User: The target is a PadR family transcriptional regulator from a Verrucomicrobiota bacterium, possibly just one domain of it.

Target sequence: MSLTSIMPPHTPIHRFGKDLTTGSYDLIVLDVLREGPAYGYEIRRRIFTQSRGTIAWQSGTLYRVLGDLERRGLVRSAWQGRRHGRQRHYYRLTSAGQRAWREQRAQWAQFSRAVNALLGL

The starting design is an 84-residue minibinder: EEDFEEFSAEQQIDMIMDDLEDGGGDPNPSDVKAVIAKKSEKQRRQLYSAMVRMYRKLKEEGDASPETMKQIRKNINVIKKSLQ

Folding the sequences together gives this model.
Amino acid sequence: MSLTSIMPPHTPIHRFGKDLTTGSYDLIVLDVLREGPAYGYEIRRRIFTQSRGTIAWQSGTLYRVLGDLERRGLVRSAWQGRRHGRQRHYYRLTSAGQRAWREQRAQWAQFSRAVNALLGL
Amino acid sequence: EEDFEEFSAEQQIDMIMDDLEDGGGDPNPSDVKAVIAKKSEKQRRQLYSAMVRMYRKLKEEGDASPETMKQIRKNINVIKKSLQ
């Protein structure tokens, strides 16, 4: 299934303000990659489906996050694919990436609870 | 456009391959023609350069099947013809 066929072209949710969302982008990608290696289109698709259509990233957003995570040693990538099929650039968590996921998830749970309490949510 | 140029060559290839898969199938010459029909000359030149770099890296690493390498060459030729 194509992301173009299942994503709204200009969803307001995808356009959350940078100040509110940038800190969560690492965690989102790390969480998807805990399920196993994936290439960019698969990662975007998993984000979209697992958020029930509320988060639809553009390719540029994803590749900025992946590039930063790889520079920091939290993910690594390699060309992979079926013998007679299309080769893809798969990303996977490193050991450091697994640790970063645990830490960031715990921090997010704590932060989100605090903010919700302040906002009466 | 601007976002595309800021990415590394490997990321540009990934974005191109994602764009082709987003069209609903594996890349082949007819799919490539459909993708480049909506691209500017600048975008087509960027795509050509990225595909040539991808081909060279895959050839050096030896990871891709002969069928995959043949398909990539065909797609490069389709883009090249669109620039003539």
């Amino acid at each position: 299934m194509s992301l173009t066929s299942i994503m709204p072209p200009h969803t307001p949710i995808h356009r959350f303000g940078k100040d509110l969302t940038t800190g969560s982008y690492d965690l989102i990608v790390l969480d998807v990659l805990r399920e196993g290696p994936a290439y960019g289109y698969e990662i975007r698709r998993r984000i979209f489906t697992q958020s029930r259509g509320t988060i639809a990233w553009q390719s540029g957003t994803l590749y900025r996050v992946l590039g930063d995570l790889e520079r920091r040693g939290l993910v690594r990538s390699a060309w992979q694919g079926r013998r007679h099929g299309r080769q893809r650039h798969y990303y996977r968590l490193t050991s450091a990436g697994q640790r970063a996921w645990r830490e960031q998830r715990a921090q997010w749970a704590q932060f989100s609870r605090a903010v919700n309490a302040l906002l009466g949510l | 456009e601007e976002d595309f140029e800021e990415f590394s060559a490997e990321q540009q290839i990934d974005m191109i391959m994602d764009d082709l898969e987003d069209g609903g199938g594996d890349p082949n010459p007819s799919d490539v023609k459909a993708v480049i029909a909506k691209k500017s000359e600048k975008q087509r030149r960027q795509l050509y350069s990225a595909m040539v770099r991808m081909y060279r890296k895959l050839k050096e690493e030896g990871d891709a099947s002969p069928e995959t390498m043949k398909q990539i060459r065909k797609n490069i030729n389709v883009i090249k013809k669109s620039l003539q």

Where is the site?

Model: It spans target helix residues including Y41, R44 and Y63, strand residues W79, R88, H89 and Y91, and loop residues such as Y39, R86 and Q87. No binder here has been made or tested; structures and outcomes alike are computed.

User: Does M15W/D18M, in the binder's first helix, help or hurt binding?

Model: It is predicted to hurt. Neither this more hydrophobic variant nor the start docks convincingly, so contacts offer no explanation.

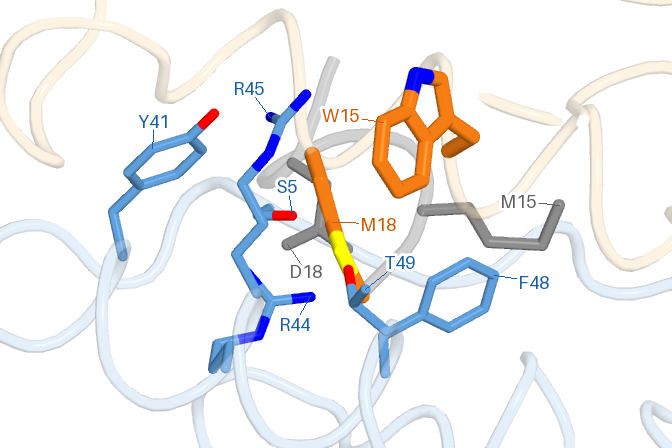
M15W/D18M near target Y41, R44 and F48, with the old binder laid onto the new pose, old side chains gray, new ones orange and target residues blue. Here and below, any dashes link polar atoms that lie close in one sampled model; the text follows the consensus of the predictions, so the two can differ.

User: Where does Q11K/E21V, in the same helix, stand against the running best?

Model: Behind it, in the predictions. The pair makes the binder more positive, but its placement remains too uncertain to interpret.

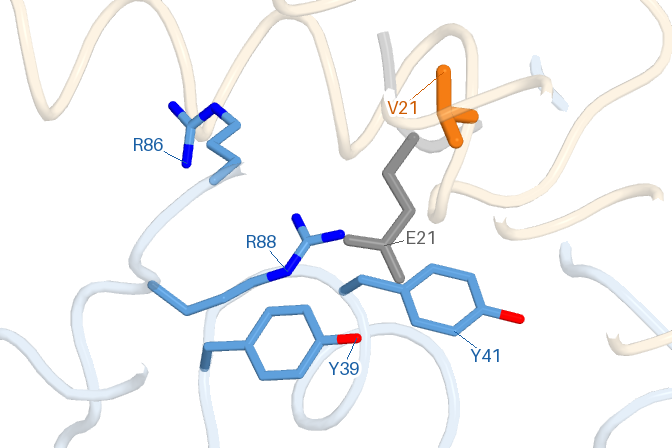
E21V with target Y39, Y41, R86 and R88.

User: Might D14A be expected to bind more poorly?

Model: No, binding should be similar. Removing this first-helix carboxylate leaves the pose unresolved, and the start remains the running best.

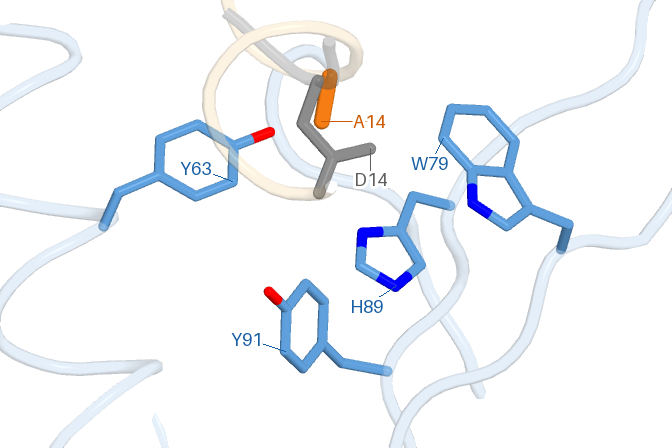
D14A with target Y63, W79, H89 and Y91.

User: Say we make I13V. Gain, loss or no real change?

Model: A predicted gain, and it is kept. A credible pose emerges, with the binder's V13 against target W79. The smaller side chain may let the first helix settle beside that indole ring.

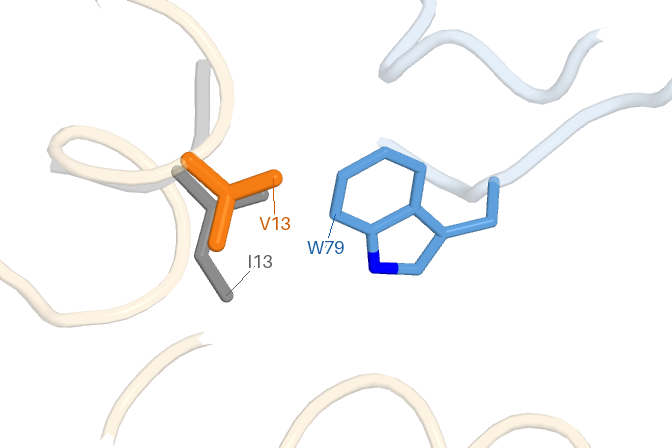
I13V with target W79.

User: Does E10D/D14A/T68D help or hurt?

Model: It helps, as modelled, and all three edits carry forward. The shorter D10 keeps E10's contact with target H89 and adds packing and a hydrogen bond to W79. A14 still rests on target Y63 and H89, without aspartate's hydrogen bonds to H89 and Y91. In the fourth helix, residue 68 trades target G85 and Q87 for a hydrogen bond to H84.

The pose shifts, and the binder's Q11 now hydrogen-bonds to target Y91, while its D18 loses a salt bridge to R88. No single edit can take the credit.

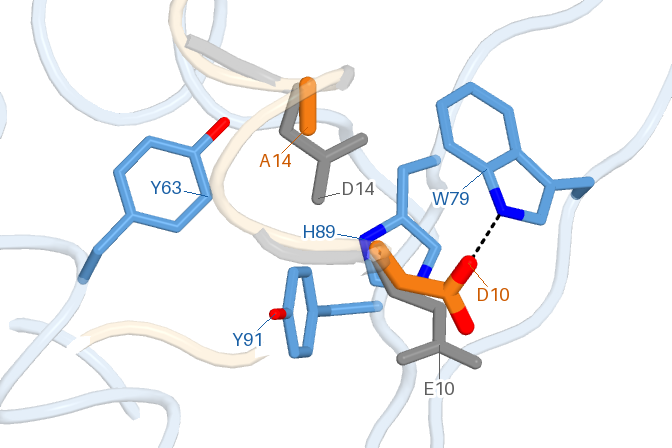
E10D and D14A with target Y63, W79, H89 and Y91.

User: Where does F7A/M17I/G23S stand?

Model: Far behind in predicted binding, with no reliable pose. The binder's F7, in a loop, had lain against target G60, Y63 and R64, and M17 against W79, while G23 had no lasting contact. Losing the aromatic ring is a plausible cause, though it isn't isolated.

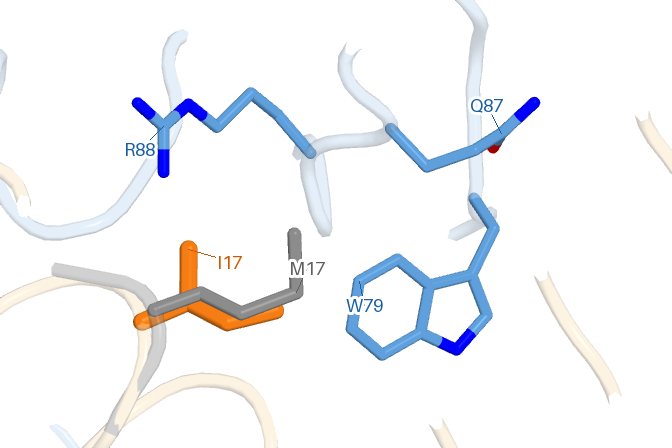
M17I with target W79, Q87 and R88.

User: Might A14M/G23Y/L58N bind more poorly?

Model: Yes, poorer binding is expected. M14 extends alanine's contacts to target W79 and Y91, N58 hydrogen-bonds to the target's G85 backbone, and Y23 finds no partner. However, the binder loses hydrogen bonds from Q11 to target Y91 and from D18 to the Y41 backbone. Methionine's bulk may be displacing its neighbors.

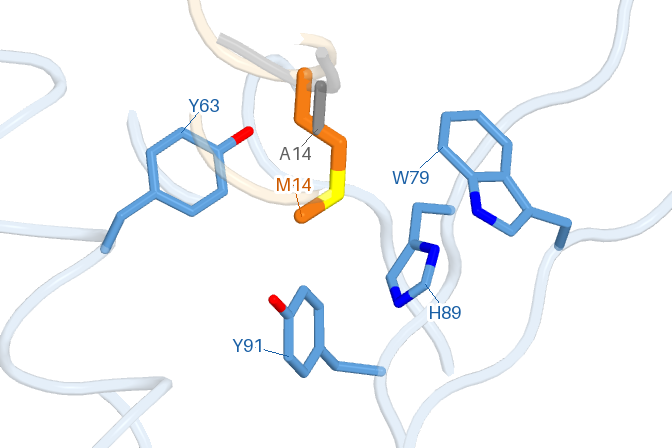
A14M with target Y63, W79, H89 and Y91.

User: Say we put G25W into the loop after the first helix. Gain or loss?

Model: A predicted loss. Neither residue holds a contact with the target. The pose moves and the binder's D68 gains a hydrogen bond to target Q87, which doesn't explain the decline.

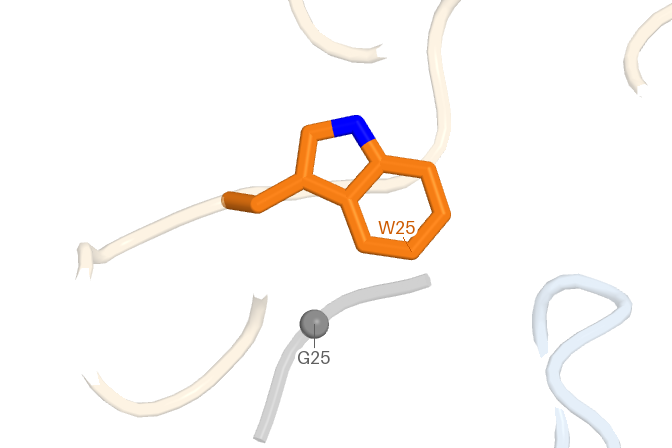
G25W, with the old binder laid onto the new pose and no target residue close enough to draw.

User: Does L58F, in the third helix, help or hurt?

Model: Neither, by prediction, so leucine stays. It only grazes target G85, whereas phenylalanine lies against G85, R86 and Q87. Covering more of this polar loop apparently adds little.

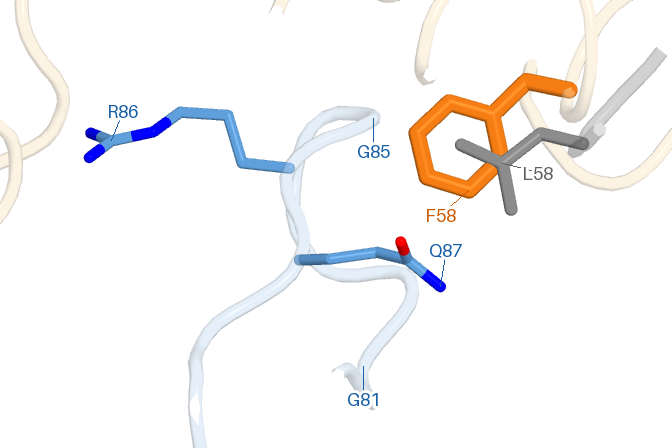
L58F with target G81, G85, R86 and Q87.

User: Where does D18S stand?

Model: Far behind, as computed. The binder's D18 nestles against target G40 and Y41, hydrogen-bonding to the Y41 backbone and to Y63. Serine merely brushes this area, the pose shifts, and the binder's E21 loses its hydrogen bond to target Y39. A short, neutral hydroxyl seems unable to replace the carboxylate as an anchor.

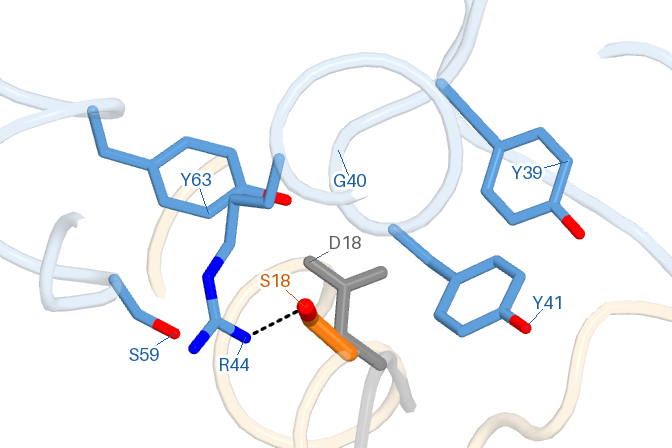
D18S with target G40, Y41, R44, S59 and Y63.

User: Might E1A/E21Q bind more poorly?

Model: Yes, that is the prediction. The binder's terminal E1 had only fleeting contacts, but its E21 packs against target Y39 and Y41, hydrogen-bonds to Y39 and forms a salt bridge with R88. Neutral Q21 loses all that and just grazes target T4, making it the likelier cause.

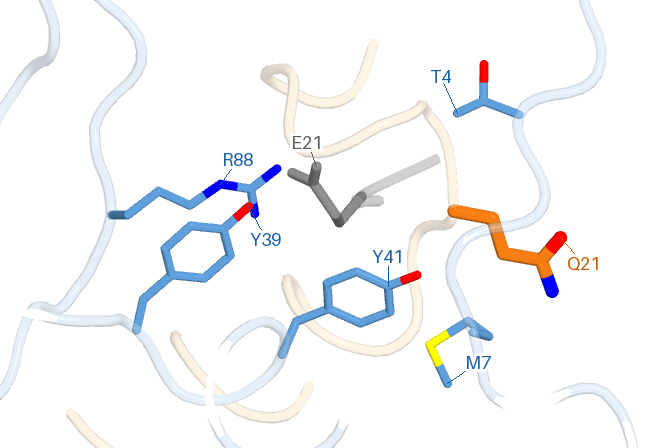
E21Q with target T4, Y39, Y41 and R88.

User: Say we make the loop edit D26E. Gain, loss or no change?

Model: A modelled loss. Both residues touch target R86, but only aspartate forms the salt bridge. The extra methylene probably carries the charge out of position.

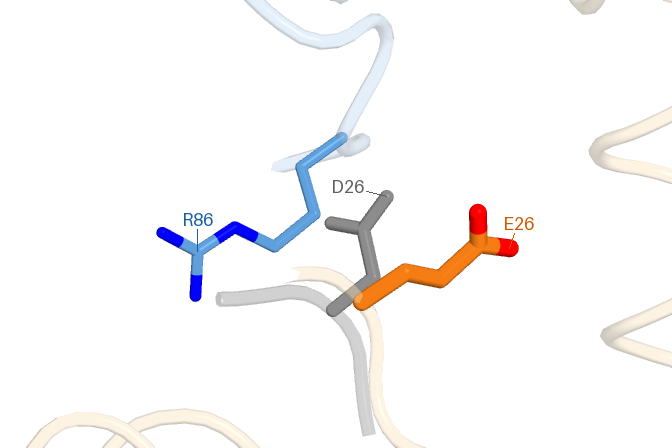
D26E with target R86, the old binder laid onto the new pose.

User: Does M54L, in the third helix, help or hurt?

Model: It is expected to hurt. Methionine spans target W79 and Q87, while leucine keeps only W79 and the pose shifts. A longer, unbranched chain may fit this surface better.

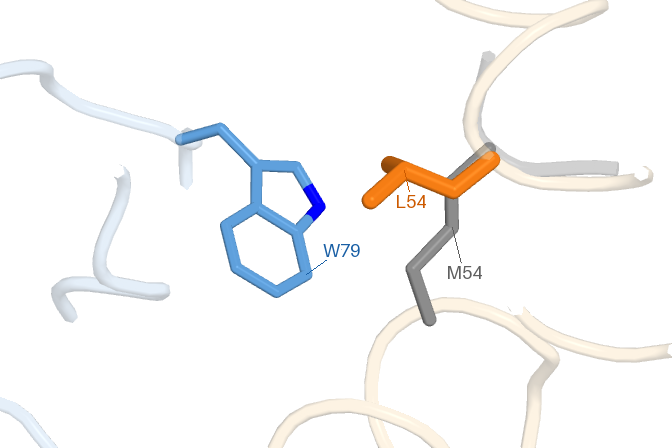
M54L with target W79, the old binder laid onto the new pose.

User: Where does F7M/K57L/L58V stand?

Model: Far behind in the predictions, with no dependable docking. The binder's K57 and L58 had only skimmed target Q87 and G85, so suspicion again falls on removing F7 from target G60, Y63 and R64. Its flat ring may suit that patch better than either alanine or methionine, though the accompanying edits leave doubt.

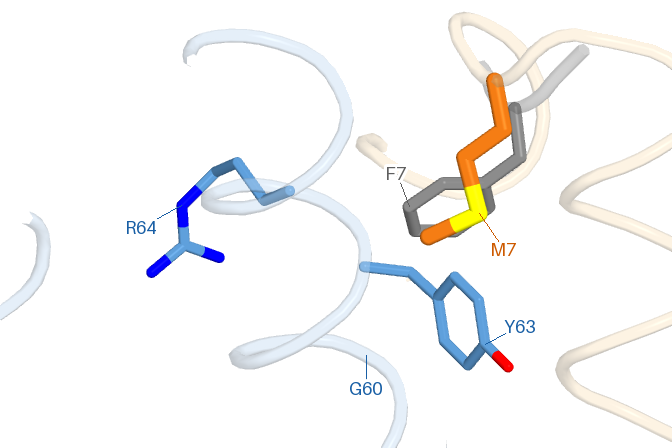
F7M with target G60, Y63 and R64.

User: Might G25L bind more poorly?

Model: No, it is predicted to bind far better and becomes the running best. Like glycine, L25 has no stable target contact, but the binder's D18, D22 and L58 gain packing on target Y63, Y41 and W79, respectively. Leucine may favor a useful loop shape. Since tryptophan fared worse here, simply replacing glycine is not enough.

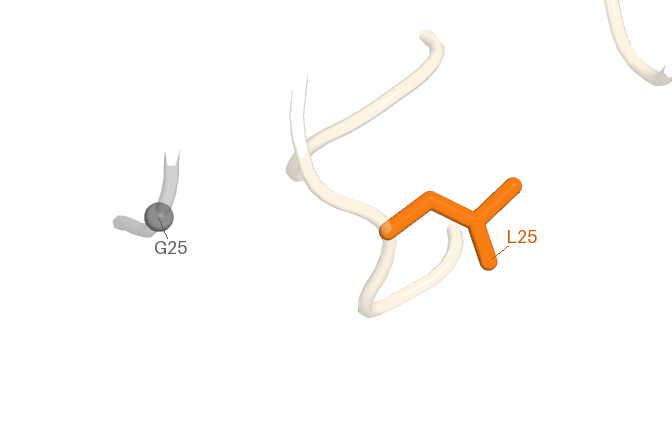
G25L, with the old binder laid onto the new pose and no target residue close enough to draw.

User: Say we add A34K/K70E, in the second and fourth helices. Gain or loss?

Model: A computed gain, and both are kept. Neither position engages the target before or after, so contacts don't account for it.

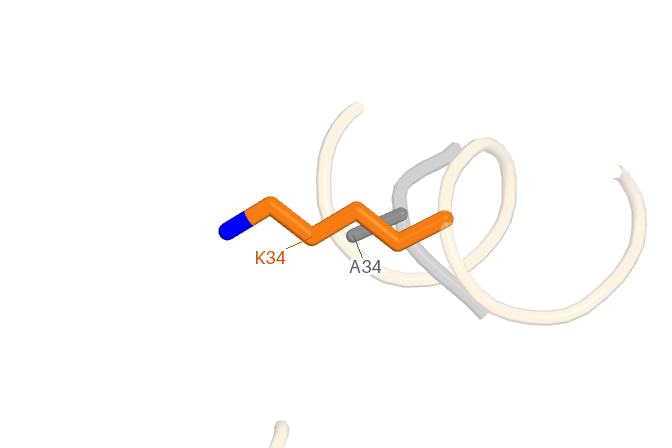
A34K, with no target residue close enough to draw.

User: Does S49N, in the third helix, help or hurt?

Model: Neither, as modelled, so serine stays. Neither side chain engages the target, and the binder's D22 loses a backbone hydrogen bond to target T4 at little apparent cost.

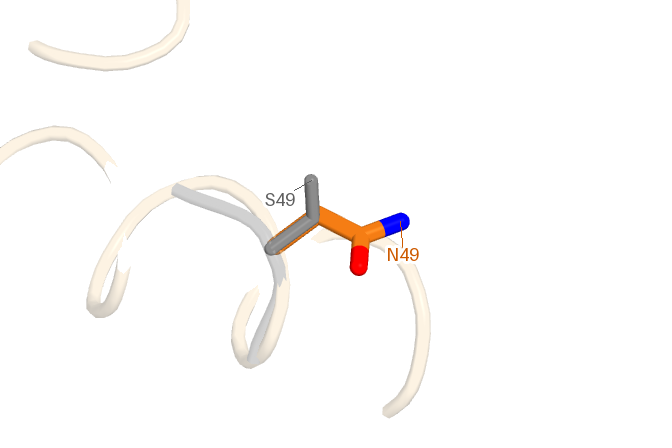
S49N, with no target residue close enough to draw.

User: Where does D18E/E21D stand?

Model: Far behind in predicted binding. E18 finds a salt bridge with target R44 and a hydrogen bond to S59, but gives up aspartate's bonds to the Y41 backbone and Y63. D21 leaves target Y39, Y41 and R88 to pair with R86. The binder's D22 and D68 also lose hydrogen bonds. With charge unchanged, side-chain length appears decisive, though the two edits aren't separated.

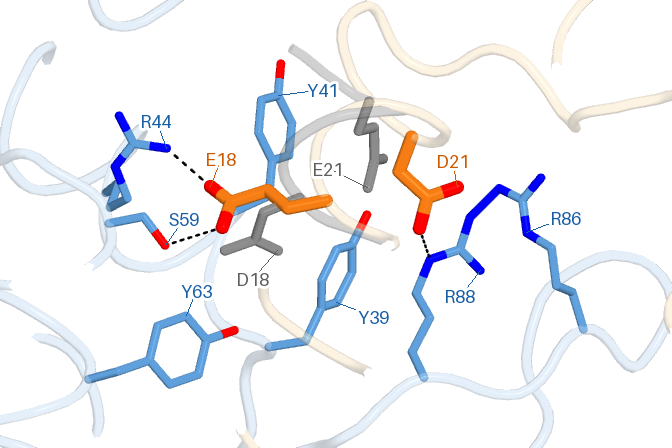
D18E and E21D with target Y39, Y41, R44, Y63, R86 and R88.

User: Might Q11M bind more poorly?

Model: Yes, much poorer binding is expected. Glutamine hydrogen-bonds to target Y91 and the Y63 backbone, while methionine keeps only the packing on Y63. The binder's E6 also loses its packing on target R64. Similar size apparently cannot substitute for the amide.

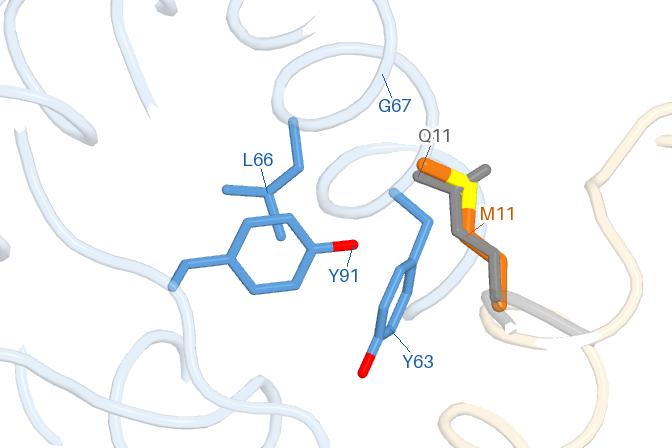
Q11M with target Y63, L66, G67 and Y91.

User: Which design is best overall?

Model: The one carrying E10D/I13V/A14, with that alanine from D14A, plus G25L/A34K/T68D/K70E. It has a confident modelled interface and is predicted to bind far better than the start.

Final sequence: EEDFEEFSADQQVAMIMDDLEDGGLDPNPSDVKKVIAKKSEKQRRQLYSAMVRMYRKLKEEGDASPEDMEQIRKNINVIKKSLQ

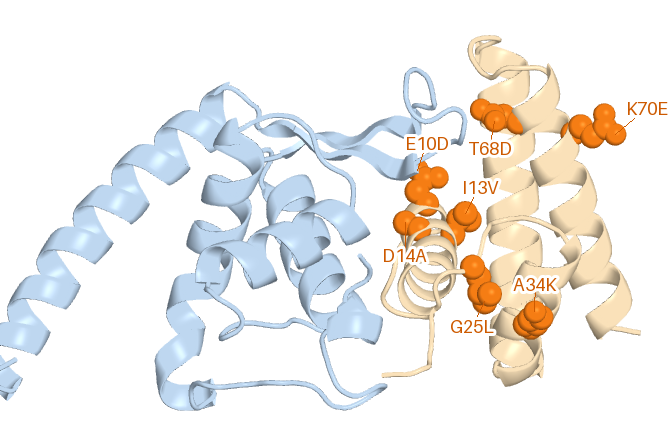
The final complex, target pale blue and binder pale orange, with side chains that differ from the start as orange spheres.

User: What does this target want from a binder?

Model: The predictions favor a helix with precisely placed polar groups. Keep the binder's Q11 amide for target Y63 and Y91, its D18 carboxylate for the Y41 backbone and Y63, and its longer E21 for Y39 and R88. Binder acids E6, D22 and D26 pair with target R64, R44 and R86, respectively.

Around target W79, they favor the binder's D10, compact V13 and flexible M54. Against target Y63, they favor a small residue at binder position 14 and an aromatic ring at 7, though both inferences rest on combined edits. Leucine suits binder position 25, apparently indirectly.

They disfavor removing Q11's amide, neutralizing or resizing the acids at binder positions 18, 21 and 26 in the ways tried, and putting tryptophan at 25. Extra contact alone, as with F58, brings no predicted benefit.